# Edits to a minibinder against a simian galectin

The target was a galectin from Simiiformes.

Target sequence: VPYKLPVSLSVGSCVIIKGTPIDSSINEPQLQVDFYTEMNEDSEIAFHLRVHLGRRVVMNSREFGIWMLEENLHYVPFEDGKPFDLRIYVCHNEYEVKVNGEYIYAFVHRIPPSYVKMIQVWRDVSLDSVLVNNGRR

Starting binder sequence: MLTRDERHALRFIEYLEALEEKLRESNPDLSDSEISEIIDALAERFLDNPSESYNRALRAFLARR

Every structure and binding outcome described here was predicted by computation, and none was measured.

## 1. S26K

S26K, in the binder's first helix, increased predicted affinity over the starting design. The serine had made no stable contact, whereas the longer lysine packed against I66 in a target loop, probably through its hydrocarbon stem. Elsewhere, binder R4 gained salt bridges to target E94 and E96, while binder R45 lost one to target E44, so the benefit may not have been purely local. This candidate became the parent, the basis for further edits.

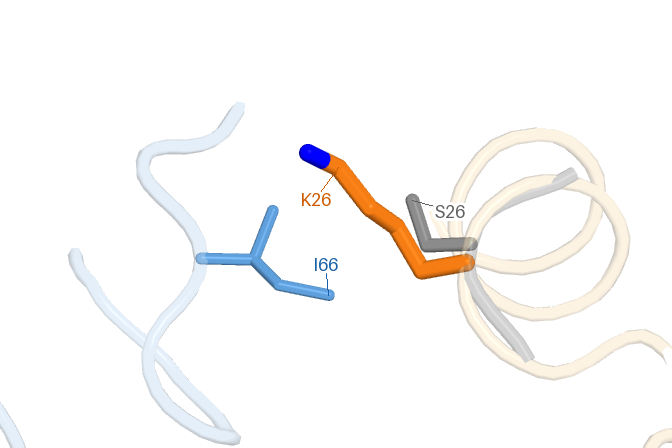
S26K near target I66, with the earlier binder overlaid on the new pose (old side chain gray, new orange, target residues blue). The close-ups each come from a single predicted structure, whose polar contacts are dashed; a bond that most other predictions lack is treated as absent in the text.

## 2. H8V + F12H + A18N

Predicted affinity fell sharply with H8V + F12H + A18N, all in helix 1. In the parent, H8 hydrogen-bonded to target E94 and packed against N93 and V108, F12 lay against target R110, and A18 grazed target M68. The candidate had no reliable binding pose, and the loss could not be assigned to any one edit.

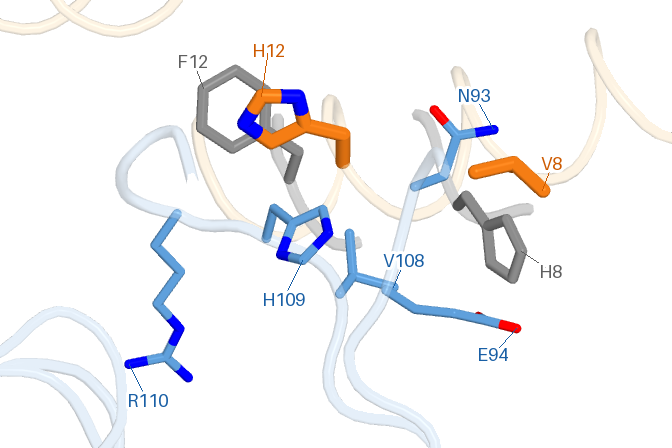
H8V and F12H with target N93, E94, V108, H109 and R110.

## 3. K22A

The helix 1 edit K22A came out far behind the parent in the prediction. The lysine had rested on target I66 and M68 and hydrogen-bonded to the backbone of W67. Alanine only brushed target L69, and binder K26 also lost its hold on I66. A methyl group was probably too short to support this end of the helix against the target loop.

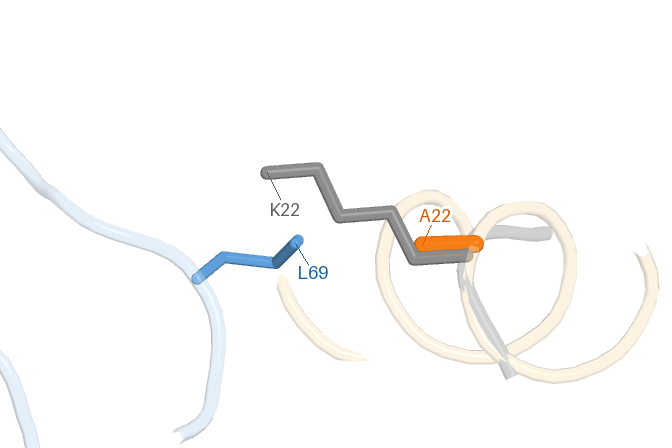
K22A near target L69, with the earlier binder overlaid on the new pose.

## 4. F12L + Y15Q + K22L

Combining F12L + Y15Q + K22L in helix 1 greatly decreased predicted affinity. No dependable pose remained. The edits removed the F12 ring from target R110, the Y15 ring from target M68 and R110 along with its hydrogen bond to E63, and the K22 amine that bonded to the target backbone. Any of these losses could have contributed.

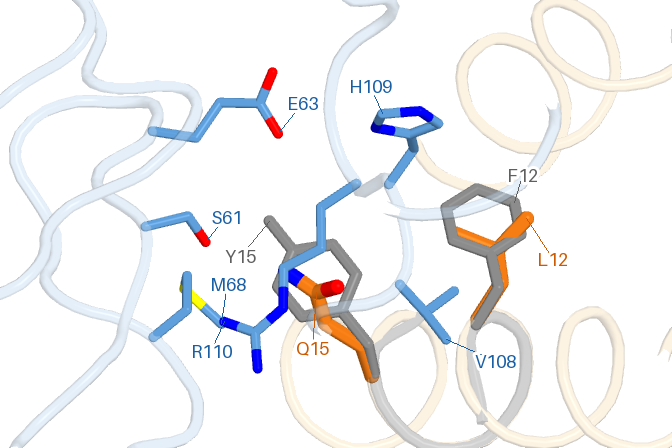
Y15Q and F12L overlaid on the parent's pose, with target E63, M68, V108 and R110.

## 5. R45V

With R45V, in helix 2, predicted affinity decreased. The arginine had formed a salt bridge with target E63, hydrogen-bonded to the backbone of R110, and packed against P112 and Y115. Valine kept only the P112 contact, suggesting that the site benefited from a long side chain able to donate hydrogen bonds. The parent was retained.

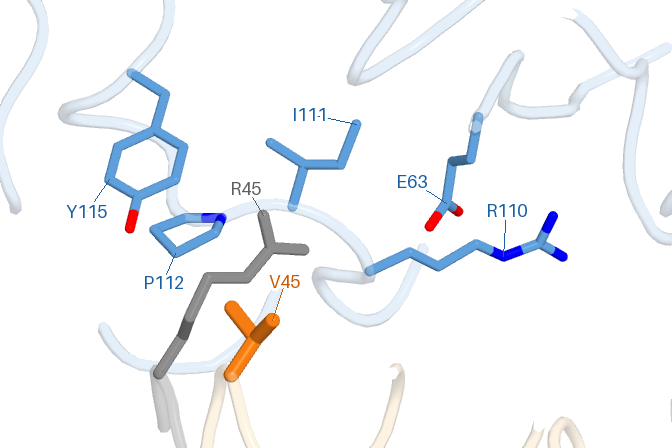
R45V with target E63, R110, P112 and Y115.

## 6. H8V + E14R + N27R

The candidate carrying H8V + E14R + N27R came out ahead in the prediction and became the parent. In helix 1, V8 gave up the histidine's hydrogen bond to target E94 but still packed against N93 and V108, the latter a natural nonpolar partner. Position 14, in the same helix, and position 27, in the following loop, made no persistent contact before or after. The arginines made the binder more positive, possibly suiting the nearby target glutamates, but no edit could be credited individually. The result did show that V8, also present in candidate 2, could be accommodated.

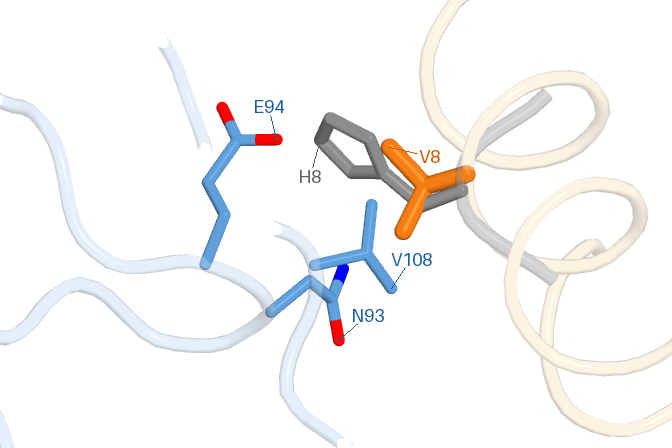
H8V with target N93, E94 and V108.

## 7. F12H

On its own, F12H in helix 1 caused a large decrease in predicted affinity. Phenylalanine had packed against target R110, whereas histidine made only glancing contact with V108, H109 and R110. Binder R4 also lost its salt bridge to target E96. The smaller, more polar ring was probably a poorer surface for the arginine, and may have contributed to the result for candidate 2.

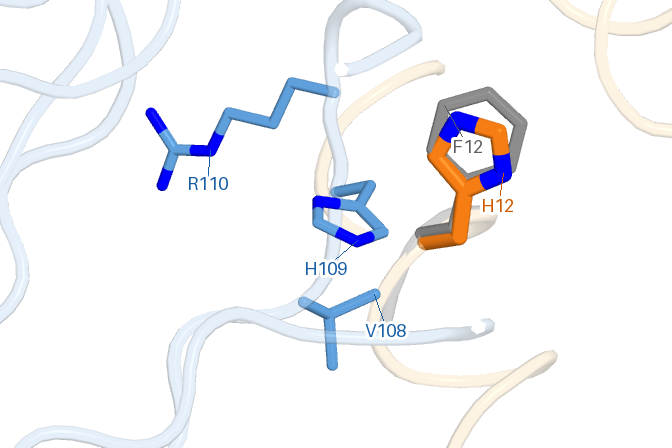
F12H with target V108, H109 and R110.

## 8. K22Q

K22Q, in helix 1, left predicted affinity essentially unchanged, and the parent was kept. Glutamine packed against target M68, replacing the lysine's contact with I66 and its hydrogen bond to the W67 backbone. Taken with K22A, this suggested that reaching the loop mattered more than the positive charge or that particular bond.

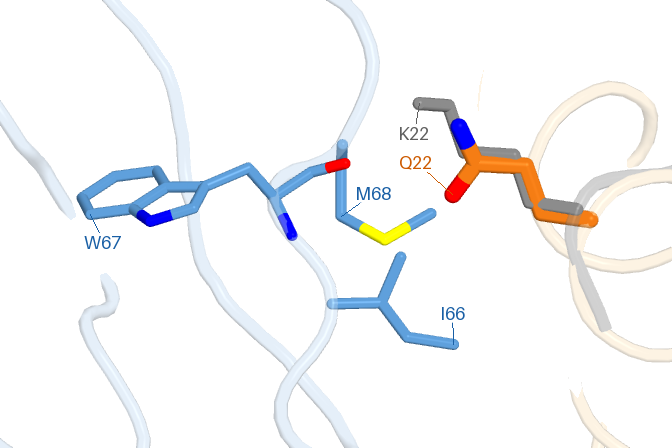
K22Q with target I66, W67 and M68.

## 9. R4S + R11N + N49Q

The prediction placed R4S + R11N + N49Q far behind the parent. In helix 1, S4 lost the salt bridges to target E94 and E96. N11 still touched target V108 but lacked the arginine's salt bridge to E71 and hydrogen bond to the A106 backbone. In the loop after helix 2, Q49 only skimmed target H92 and N93, where asparagine had hydrogen-bonded to N93. Lost charge pairing with the acidic target strands was a plausible cause, although the edits were not separated.

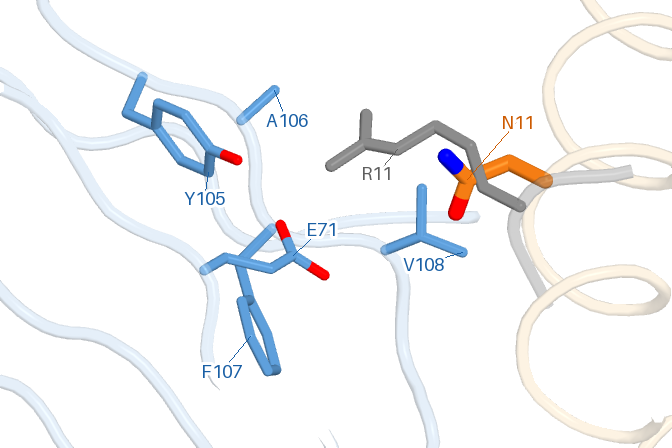
R11N with target E71, Y105, A106 and V108.

## 10. L19K

Predicted affinity increased with L19K in helix 1. Lysine preserved the leucine's packing against target M68 and added a salt bridge to E63, apparently suiting a site where nonpolar and acidic groups adjoin. Binder R11 also gained a hydrogen bond to target Y105. The gain came despite binder F12 easing away from target R110, and binder I38 and L42 losing contact with target F64. This candidate became the parent.

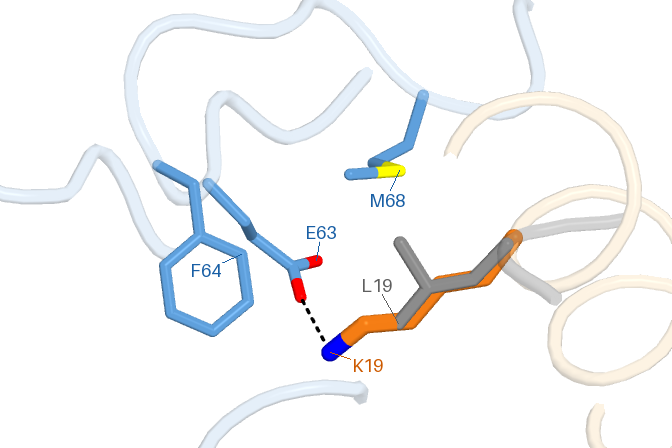
L19K with target E63, F64 and M68.

## 11. K26Q

K26Q, in helix 1, came out about level with the parent in the prediction and was not carried forward. Glutamine packed against target I66 as lysine had. Since the original serine had made no such contact, length rather than charge seemed to be the useful property here.

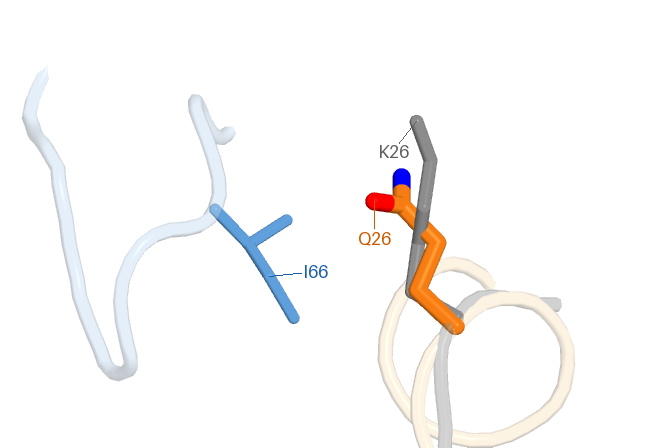
K26Q with target I66.

## 12. F46L

A steep drop in predicted affinity followed F46L in helix 2. The phenylalanine had packed against H109, R110 and P112 in a target loop, and the leucine candidate could not be placed with confidence. Hydrophobicity alone was apparently insufficient, and the broad, flat ring probably fitted this loop better than a branched side chain.

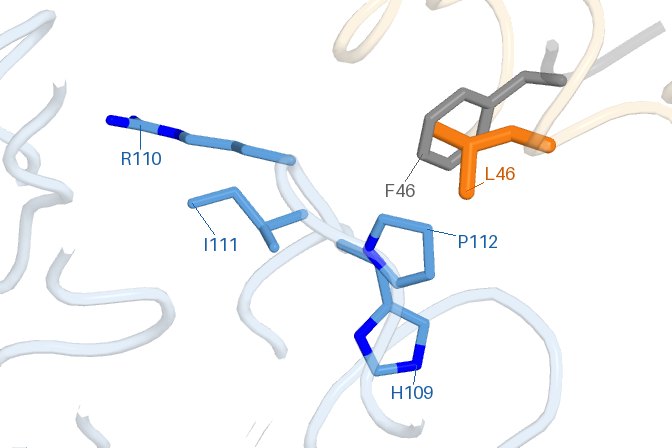
F46L with target H109, R110, I111 and P112.

## 13. F12H + K22A + E44R

F12H + K22A + E44R strongly decreased predicted affinity. No credible pose was obtained. In the parent's first helix, F12 lightly touched target V108, H109 and R110, and K22 lay along target I66, W67 and M68. Binder E44, in helix 2, had no lasting contact. F12H and K22A had each been unfavorable alone in earlier parents, so the result said little about E44R.

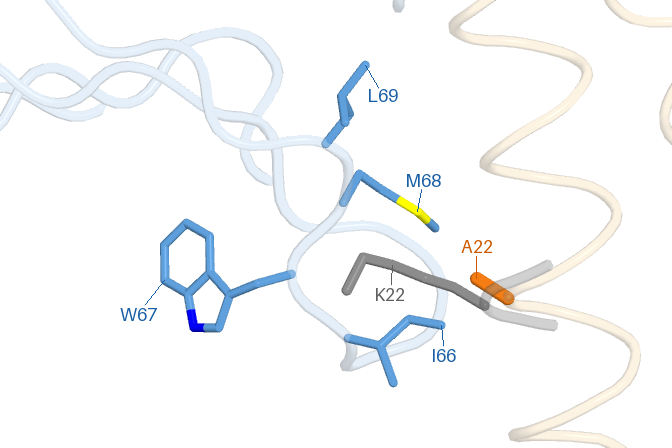
K22A with target I66, W67, M68 and L69.

## 14. R11E + Y15W + Y54F

The combination R11E + Y15W + Y54F trailed the parent by a wide margin in the prediction. Its pose was uncertain. In helix 1, R11E reversed a charge that had paired with target E71, probably introducing repulsion, and Y15W replaced the hydroxyl-bearing partner of target E63 with a bulkier ring. Y54, in helix 3, had only grazed target N93. The individual effects were unresolved.

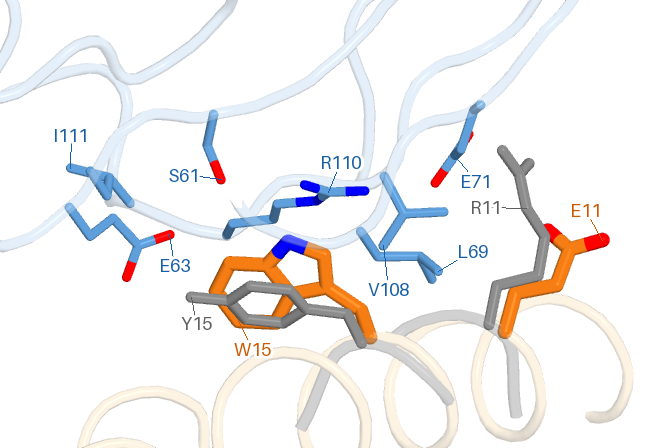
Y15W and R11E overlaid on the parent's pose, with target E63, E71, V108 and R110.

## 15. Y54F

Y54F alone, in helix 3, also produced a large decrease in predicted affinity. Both tyrosine and phenylalanine made only marginal contact with target N93, so the contacts did not explain the result. The hydroxyl may have supported the binder's own structure. This edit could have accounted for much of the loss in candidate 14.

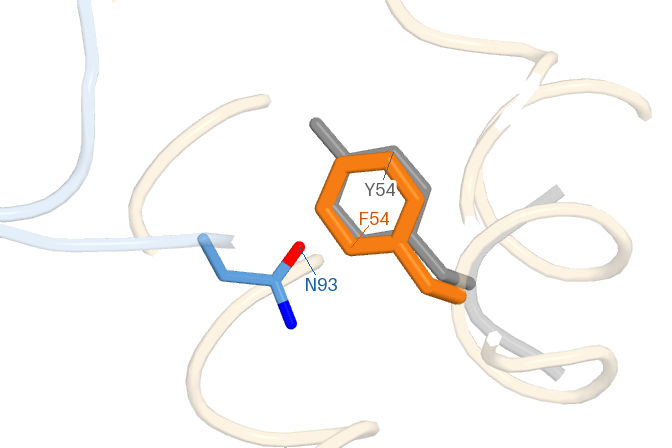
Y54F with target N93.

## 16. R11L + A18I + P50R

Predicted affinity was much lower for R11L + A18I + P50R. The candidate lacked a well-defined pose. In helix 1, leucine could not reproduce the polar bonds of R11 to target E71, Y105 and A106, and isoleucine added bulk where A18 already met target L69. P50R removed a rigid loop residue that had rested on target H92. None of these changes was tested alone.

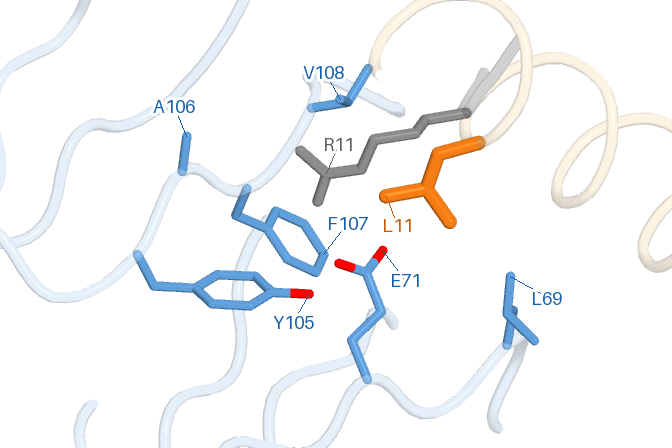
R11L with target E71, Y105, A106 and V108.

## 17. Y15R

The single helix 1 edit Y15R put the candidate far behind in the prediction. Tyrosine had hydrogen-bonded to target E63 while packing against E63, M68 and R110. With arginine, no reliable pose was found. Although arginine could in principle pair with E63, it lacked the aromatic ring and would bring positive charge near R110. Together with the glutamine and tryptophan candidates, which carried other edits, this suggested a fairly specific fit for tyrosine.

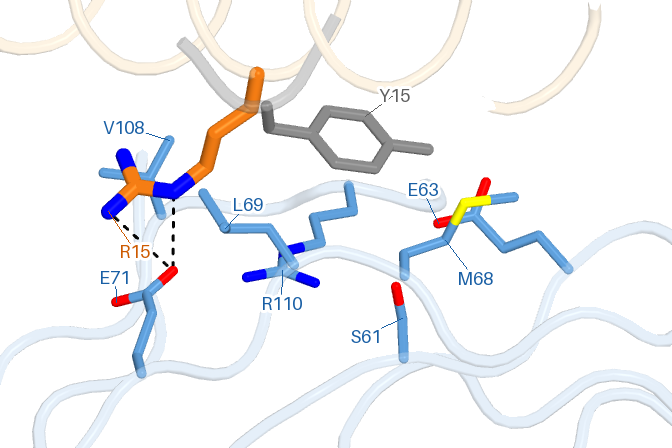
Y15R with target E63, M68 and R110.

## 18. V8D + K19Y + F46H

V8D + K19Y + F46H markedly decreased predicted affinity. In helix 1, D8 hydrogen-bonded to target N93 but lost contact with V108 and placed a negative charge near E94. Y19 packed against target E63, F64 and M68 without the lysine's salt bridge. In helix 2, H46 retained the phenylalanine's packing partners and added a hydrogen bond to the target R110 backbone. Poorer charge matching may have outweighed the new contacts, although no edit was isolated.

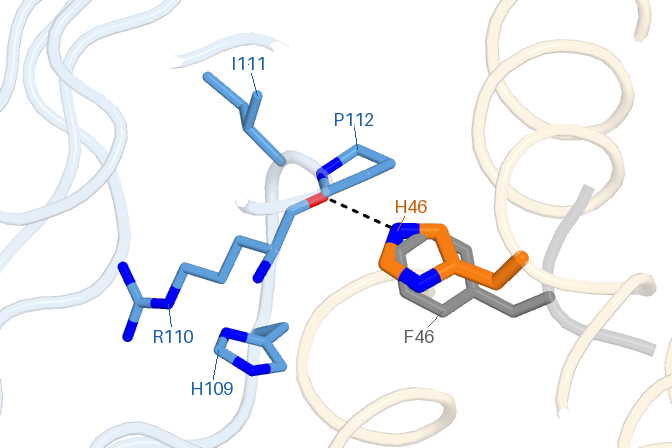
F46H with target H109, R110, I111 and P112.

## Final design and preferences of the target

Candidate 10 was the best overall, carrying H8V + E14R + L19K + S26K + N27R. It came out far ahead of the starting design in the prediction, with a confidently modelled interface.

Final binder sequence: MLTRDERVALRFIRYLEAKEEKLREKRPDLSDSEISEIIDALAERFLDNPSESYNRALRAFLARR

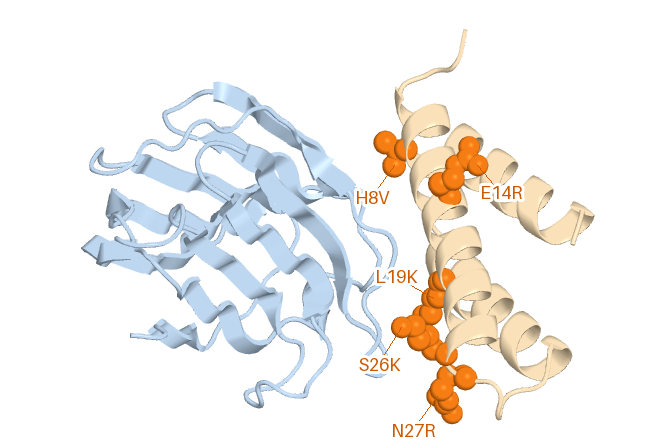
The final complex, with the target pale blue, the binder pale orange and side chains that differ from the start shown as orange spheres.

The predictions favored a binder whose first helix presented positive charges to the target's glutamates: R4 to E94 and E96, R11 to E71, and K19 to E63. Support for R4 and R11 came only from contacts and combined edits. Side chains with the reach of lysine or glutamine were preferred at binder positions 22 and 26, along the target loop from I66 to M68. Binder V8 fitted against target V108, and R14 and A18 lay against target L69 in the final model.

The predictions also favored keeping the binder's aromatic residues: Y15 among target E63, M68 and R110, F46 against H109, R110 and P112, and F12 and Y54 despite their light contacts. Arginine was preferred to valine at binder position 45, where it finally hydrogen-bonded to target Y115. The binder's loop residues N49 and P50 completed the interface at target N93 and H92.

The changes most clearly disfavored in the predictions were shortening K22 to alanine or R45 to valine, and replacing these aromatic residues, even conservatively as in Y54F. Acidic side chains facing target E71 or E94 also appeared unfavorable, although they were tested only alongside other edits.